A helical minibinder against 7,8-dihydroneopterin aldolase

A protein surface that mixes oily side chains with exposed backbone poses a double problem: a partner must cover the nonpolar groups while satisfying the polar ones it takes away from water. This site on 7,8-dihydroneopterin aldolase from Microbacteriaceae is such a surface. One stretch carries aromatic and acidic residues, and a proline-rich loop lies alongside it. All structures and effects on binding described here are computed predictions, not laboratory measurements.

Target sequence: MASLDTIQLTGLRVRAHHGVYDFERENGQDFVIDVTVWLDLARAAASDDVSTTIHYGELAESIARAVAGDPVDLIETVAERVATLVLSYPAAERTRVTVHKPDAPISVPFADVAVSIEREQKVPSASGDHATRDDQATRDDHATGARPGRHGSADRADADA

Starting binder, 80 residues: GRTITLKELMEEFVKELNKIHKEPNAAEELVEVYFEFLEIMKEQGFSDEEIETLTTFTLNVKRYFEKNPSPEKRLLLERQ

In silico complex, binder last:
């Protein structure tokens, strides 16, 4: 039941301080991020409603912030952080994240170094998480509104469920 | 005979790089450190392949320093 449609961000350049060497942590370098997100775009296209898709400008800004901070040793860790961020959008079904480190200070000649991972959205399971029920922090004041259904204007109902 | 492994020598080399990266001429200082370590490798009988490992690392780090100056130097250049 996976969608084939994608949103793609390519070549997102972010200055950050990831790396194992002290000089990398202090001086930093550019990382280049490519992201593919699989999601169902047909509903958004039919309704013309941004709430049914992912705003790619907001996504790019969020990825840039996530990559720019909190230095870590491995670009695998950076890639996982980005994938987790992408999958925090409920509409995202799957993502591929590639993190490039073109200035990597390694001991062989090279053109580029990158890691690429793919992750899928977790289907909520019956075991949601019941491990922590010793306190109830439920708040009833969260400001959720139903997202405006589309209604009225078009009658091409994808009236399925 | 050899009293230090390649891994240990490279770790010491990185310690020197961590000292010089803040300097305005880090890339030039790197070359001086490289020749000091090269002499140690020759005295210790390291192979040509092992020496090439240090040389290639040095070239890649030199490019890194040239493209990635210290934060203080970068701020100064931006204020110019």
């Amino acid at each position: 039941m996976a969608s084939l449609d994608t949103i793609q961000l390519t070549g997102l350049r972010v200055r950050a301080h990831h790396g194992v060497y002290d000089f990398e942590r202090e001086n930093g370098q550019d990382f280049v991020i490519d992201v593919t997100v699989w999601l169902d775009l047909a509903r958004a296209a039919a309704s013309d409603d941004v709430s049914t898709t992912i705003h790619y400008g907001e996504l790019a800004e969020s990825i840039a912030r996530a990559v720019a901070g909190d230095p870590v040793d491995l670009i695998e860790t950076v890639a996982e952080r980005v994938a987790t961020l992408v999958l925090s959008y409920p509409a995202a079904e799957r993502t591929r994240v590639t993190v490039h480190k073109p200035d990597a200070p390694i001991s062989v000649p090279f053109a580029d170094v990158a890691v690429s991972i793919e992750r899928e959205q977790k289907v909520p399971s019956a075991s949601g998480d019941h491990a922590t029920r010793d306190d109830q922090a439920t708040r009833d004041d969260h400001a959720t509104g139903a997202r405006p259904g589309r209604h009225g204007s078009a009658d091409r109902a994808d009236a399925d469920a | 005979g050899r009293t230090i492994t390649l891994k240990e020598l490279m770790e010491e080399f990185v310690k020197e790089l961590n000292k010089i990266h803040k300097e305005p001429n880090a890339a030039e200082e790197l070359v001086e450190v490289y020749f000091e370590f090269l002499e140690i490798m020759k005295e210790q009988g390291f192979s040509d392949e092992e020496i090439e490992t240090l040389t290639t690392f040095t070239l890649n780090v030199k490019r890194y320093f040239e493209k990635n100056p210290s934060p203080e130097k970068r701020l100064l250049l931006e204020r110019q």

The binder's first and third helices form most of the interface, with L17, H21, V61, Y64 and F65 gathered around target F23. Replacements always refer to the binder, and each mutant is made from, and compared with, the best design so far.

The first mutant combines H21→L, F57→M, R63→L and P71→H. H21 touches target F23, E26 and N27 and hydrogen-bonds to E26, while F57 rests against target Y21 and P105 to S107. R63 grazes target F110, and P71 meets target E26 and N27. The modelled interface deteriorates sharply. M57 keeps the same neighbours, but L21 cannot make the hydrogen bond, and L63 and H71 lack steady contact. Binder N18 also loses its bond to the target F23 backbone, and K22 its salt bridge to target E26. These polar losses may matter, though no single replacement can be blamed.

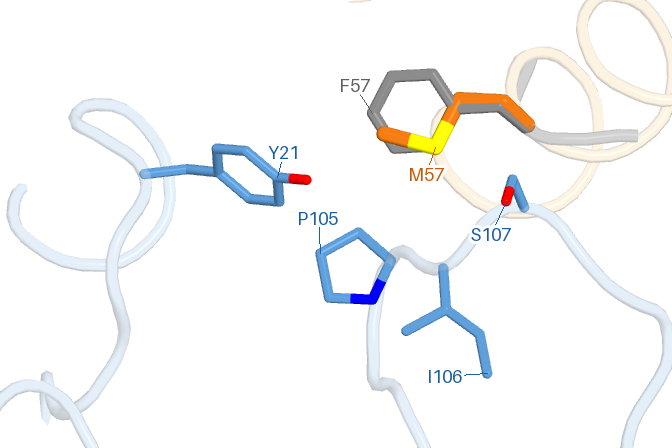
F57→M beside target Y21, P105, I106 and S107, with the old side chain gray, the new one orange and target residues blue. Throughout, dashed lines are the polar contacts of just the one model drawn; the discussion ignores those that don't recur across predictions.

T56→W changes a third-helix threonine lying against target S107, V108 and P109. This mutant is a better predicted binder and becomes the best design so far. Tryptophan meets the same residues, and its broad ring probably covers more of this largely nonpolar stretch.

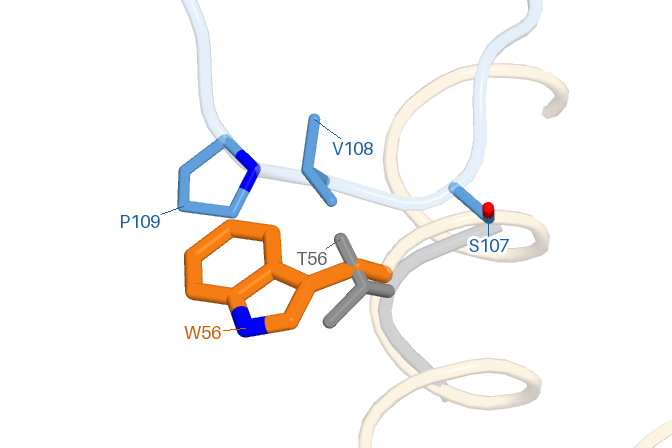
T56→W with target S107, V108 and P109.

K73→V alters a fourth-helix lysine that has no steady target contact. The modelled interface improves, and V73 is carried forward. Valine makes no steady contact either. Binder H21 gains a backbone hydrogen bond to target N27, so the effect may be indirect, but the contacts offer no clear cause.

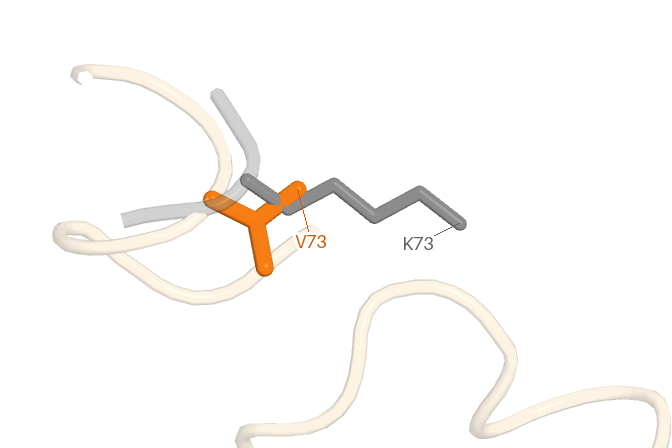
K73→V, with no target residue close enough to draw.

Next come T5→S, H21→S, W56→L and P71→Y together. T5 is off the interface, H21 touches target F23 and bonds to E26 and N27, W56 covers target S107 to P109, and P71 now only brushes target E26 and N27. The combination is expected to reduce affinity. S21 retains F23 and the backbone bond to N27 but gives up E26, L56 reaches only P109, and Y71 has no steady partner. Thinner coverage of the loop is one plausible cause.

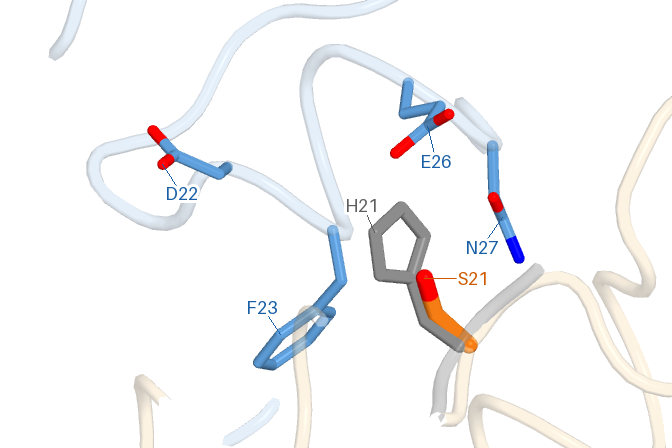
H21→S with target D22, F23, E26 and N27.

N60→L replaces a third-helix asparagine that hydrogen-bonds to the backbone of target I106 and V108 and touches F110. The result is a poorer predicted binder. Leucine contacts all three, and binder R63 gains a bond to the target A104 backbone, but W56 slips off target V108. Although similar in size to asparagine, leucine has no amide and probably leaves the loop's backbone groups unsatisfied.

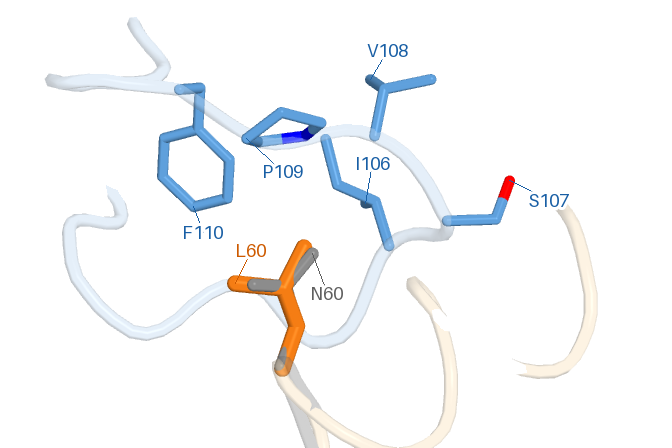
N60→L with target I106 to F110, the old binder laid onto the new pose.

Another mutant carries L17→R, Y64→A, N68→M and P71→A. L17 touches target F23. Y64 lies along target F23, E24 and N27 to Q29, bonding to the backbone of F23 and G28. N68 hydrogen-bonds to target R15, D103 and N27, and P71 sits at the rim. The modelled interface deteriorates severely, and the binder can no longer be placed reliably. Removing two hubs of hydrogen bonding while putting a charge beside F23 could explain this, but their shares cannot be separated.

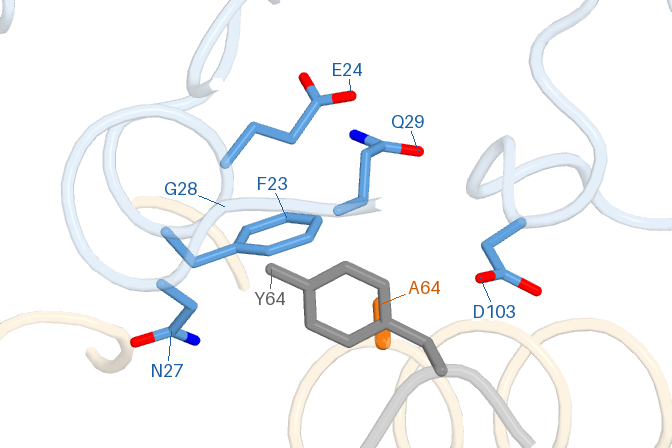
Y64→A with target F23, E24, N27, G28, Q29 and D103.

F37→Y adds a hydroxyl to a second-helix residue with no steady target contact. Predicted binding is essentially unchanged, and F37 stays. The tyrosine likewise finds no partner on the target.

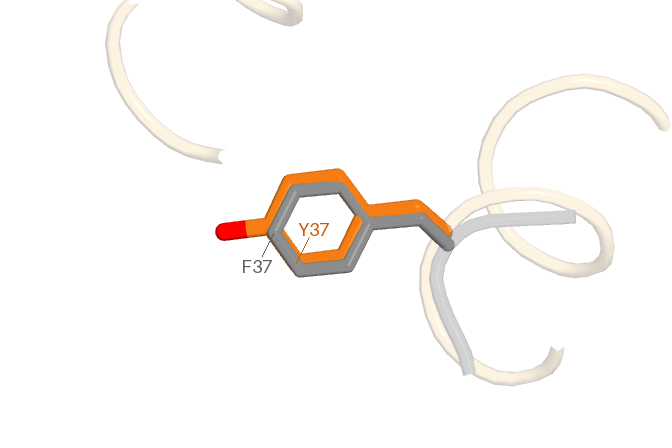
F37→Y, with no target residue near enough to show.

V14→S, N18→V, W56→L and P71→Q are then combined. V14 touches target Y21, N18 meets target D22 and bonds to the F23 backbone, W56 covers the loop, and P71 skims target E26 and N27. This is a much poorer predicted binder. S14, V18 and L56 keep their neighbours, while Q71 lacks steady contact. Valine cannot make N18's hydrogen bond, and serine and leucine offer less nonpolar surface than their predecessors, so several losses may add up.

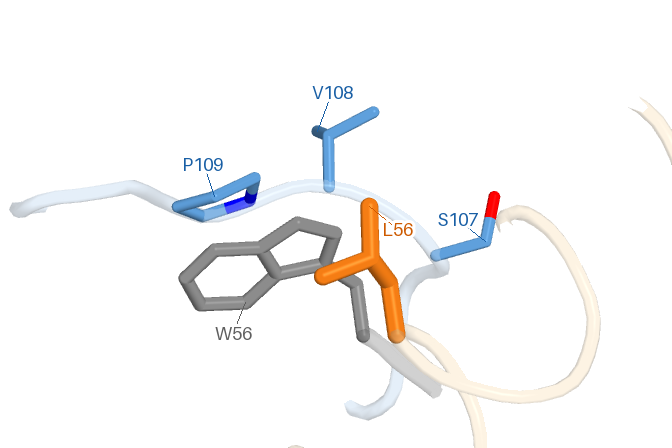
W56→L with target S107, V108 and P109.

E23→S removes a charge from a binder loop position without steady target contact. The modelled interface is about the same, and E23 is retained. Serine also stays clear of the target.

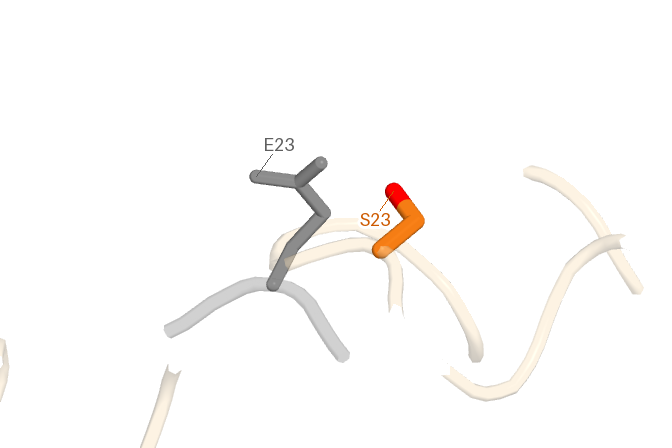
E23→S, with no target residue within drawing range.

The next mutant has M10→I, N18→F, K22→F and W56→K. M10 grazes target S107, N18 bonds to the target F23 backbone, K22 pairs with target E26, and W56 lies over the loop. Expected affinity falls steeply, and no reliable bound arrangement emerges. The phenylalanines can supply neither the hydrogen bond nor the salt bridge, and lysine brings charge to a mostly nonpolar patch. Any of these could contribute.

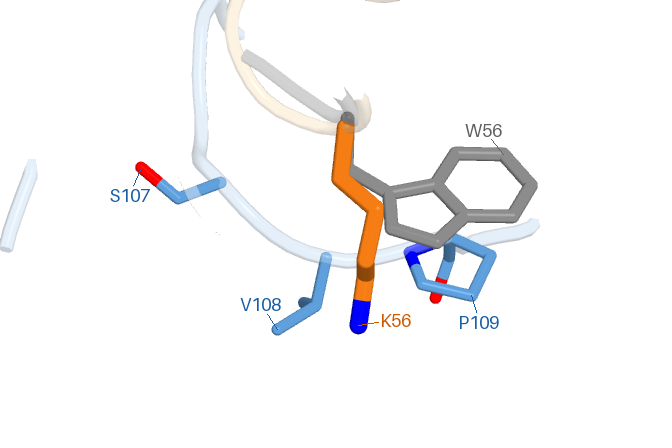
W56→K with target S107, V108 and P109, the mutant laid onto the earlier design's pose.

E12→L, L17→A, H21→S and V33→I follow as a group. E12 and V33 are off the interface, L17 and H21 both touch target F23, and H21 also bonds to target E26 and N27. The set is expected to enhance affinity, and all four are carried forward. A17 and S21 still touch F23, and the backbone bond to N27 survives, while L12 and I33 make no steady contact. Smaller side chains may let the first helix settle around F23, although none is tested alone. H21→S also appeared in a poorer mutant, which shows how little a group reveals about one member.

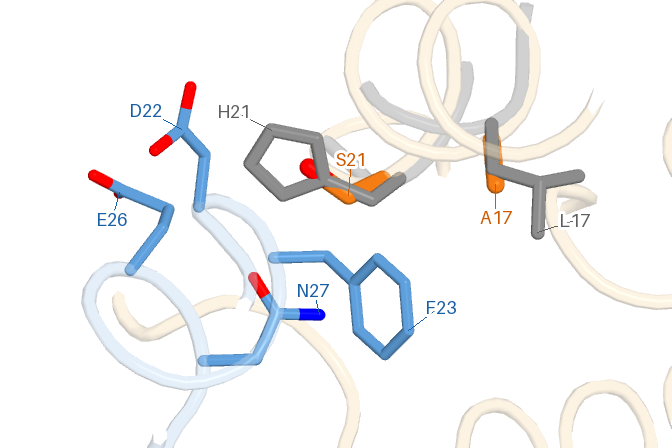
H21→S and L17→A with target D22, F23, E26 and N27.

W56→V, N60→Y, P69→T and S70→Y affect the third helix and the loop after it. W56 and N60 hold the target's proline-rich loop, P69 brushes target R15 and N27, and S70 brushes N27. The mutant is a far poorer predicted binder, with no dependable placement. A smaller side chain at 56 and a bulky ring in place of the amide at 60 plausibly undo the grip on that loop.

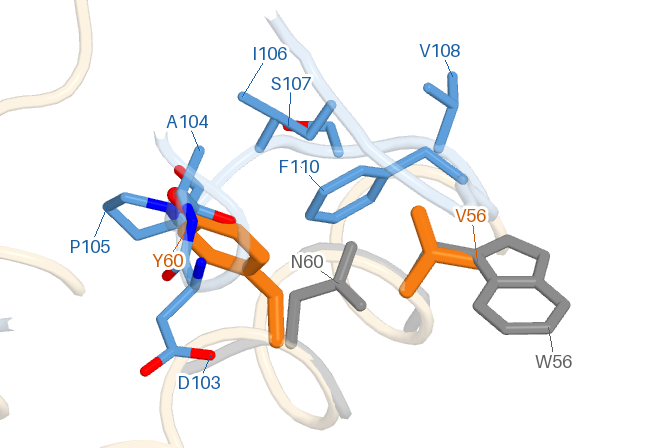
N60→Y and W56→V with target D103 to V108 and F110, the mutant laid onto the earlier design's pose.

A further mutant joins A17→L, S21→Q, F57→I and N60→W. A17 and S21 flank target F23, F57 spans target Y21 and P105 to S107, and N60 bonds to the loop backbone. The modelled interface deteriorates greatly. L17 and Q21 lose F23, though Q21 bonds to target N27. I57 keeps only S107, and W60 merely skims target A104 to I106. Binder K22 regains a salt bridge to target E26, but N18 loses its backbone bond. The added bulk may push the binder out of register.

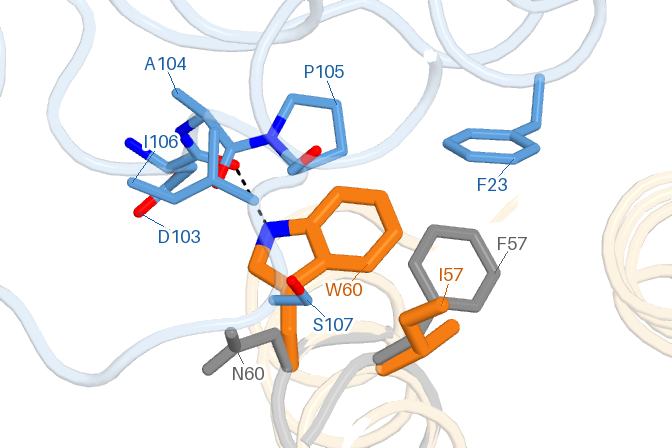
N60→W and F57→I with target F23 and D103 to S107, the old binder laid onto the new pose.

R74→W replaces a fourth-helix arginine that touches target R15, placing two positive charges close together. The change is expected to reduce affinity. Tryptophan removes the like-charge pairing but makes no steady target contact. Arginines can stack despite their charge, so the lost contact may outweigh any relief of repulsion.

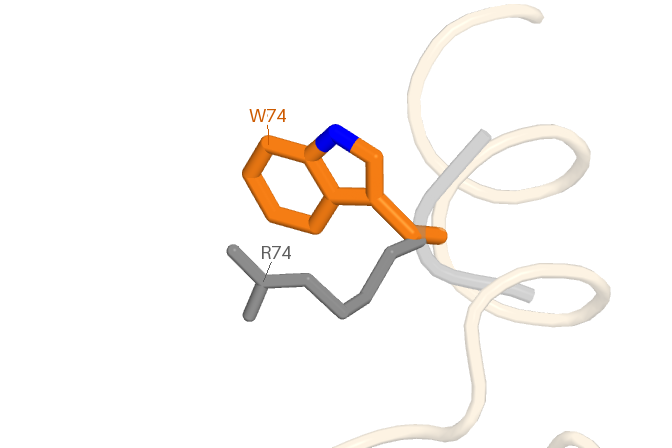
R74→W, the old binder laid onto the new pose, with no target residue close enough to draw.

N18→M changes the first-helix asparagine that touches target D22 and bonds to the F23 backbone. The modelled interface deteriorates. Methionine reaches target D22, F23 and E26 but loses the hydrogen bond, and binder S21 comes away from F23. As at position 60, wider contact apparently fails to repay a lost bond to backbone.

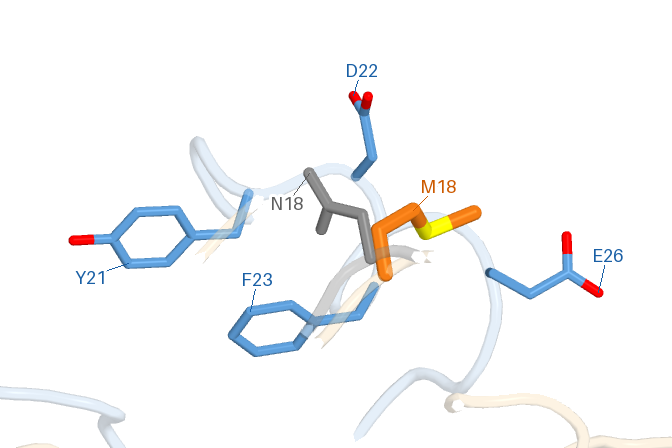
N18→M with target Y21, D22, F23 and E26.

K22→R alters a loop lysine now resting against target E26 without a salt bridge. Predicted affinity holds level, and K22 stays. Arginine does form the salt bridge, which may be worth little where water competes for both charges.

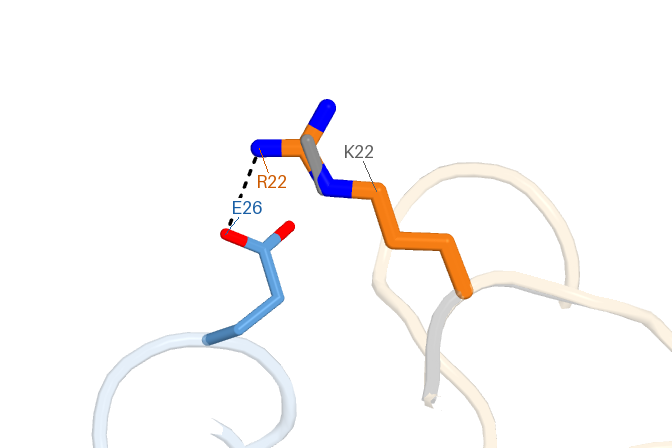
K22→R with target E26, the old binder laid onto the new pose.

The best design overall carries E12→L, L17→A, H21→S, V33→I, T56→W and K73→V. It is a far better predicted binder than the start, and its interface is modelled with confidence.

Final binder: GRTITLKELMELFVKEANKISKEPNAAEELVEIYFEFLEIMKEQGFSDEEIETLTWFTLNVKRYFEKNPSPEVRLLLERQ

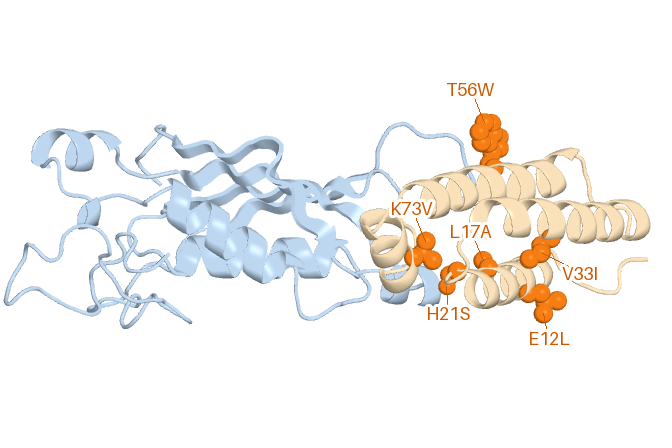
The final complex, with the target pale blue, the binder pale orange and side chains that differ from the start as orange spheres.

The predictions favor a binder that combines nonpolar cover with hydrogen bonds to the target's backbone. The clearest preferences are tryptophan at binder position 56 over target S107 to P109, asparagine at 60 for the backbone of target I106 and V108, and asparagine at 18 for that of target F23. Arginine at 74 is preferred to tryptophan beside target R15, and valine at 73 to lysine, for unclear reasons.

Target F23 is well accommodated by small residues at binder positions 17 and 21 together with V61, Y64 and F65. Binder F57 bridges the two target stretches, while Y64 and N68 add hydrogen bonds, although the evidence for these comes only from combined replacements. The predictions disfavor trading the backbone-binding amides for hydrophobic or bulky side chains, and they show no reward for an extra salt bridge to target E26.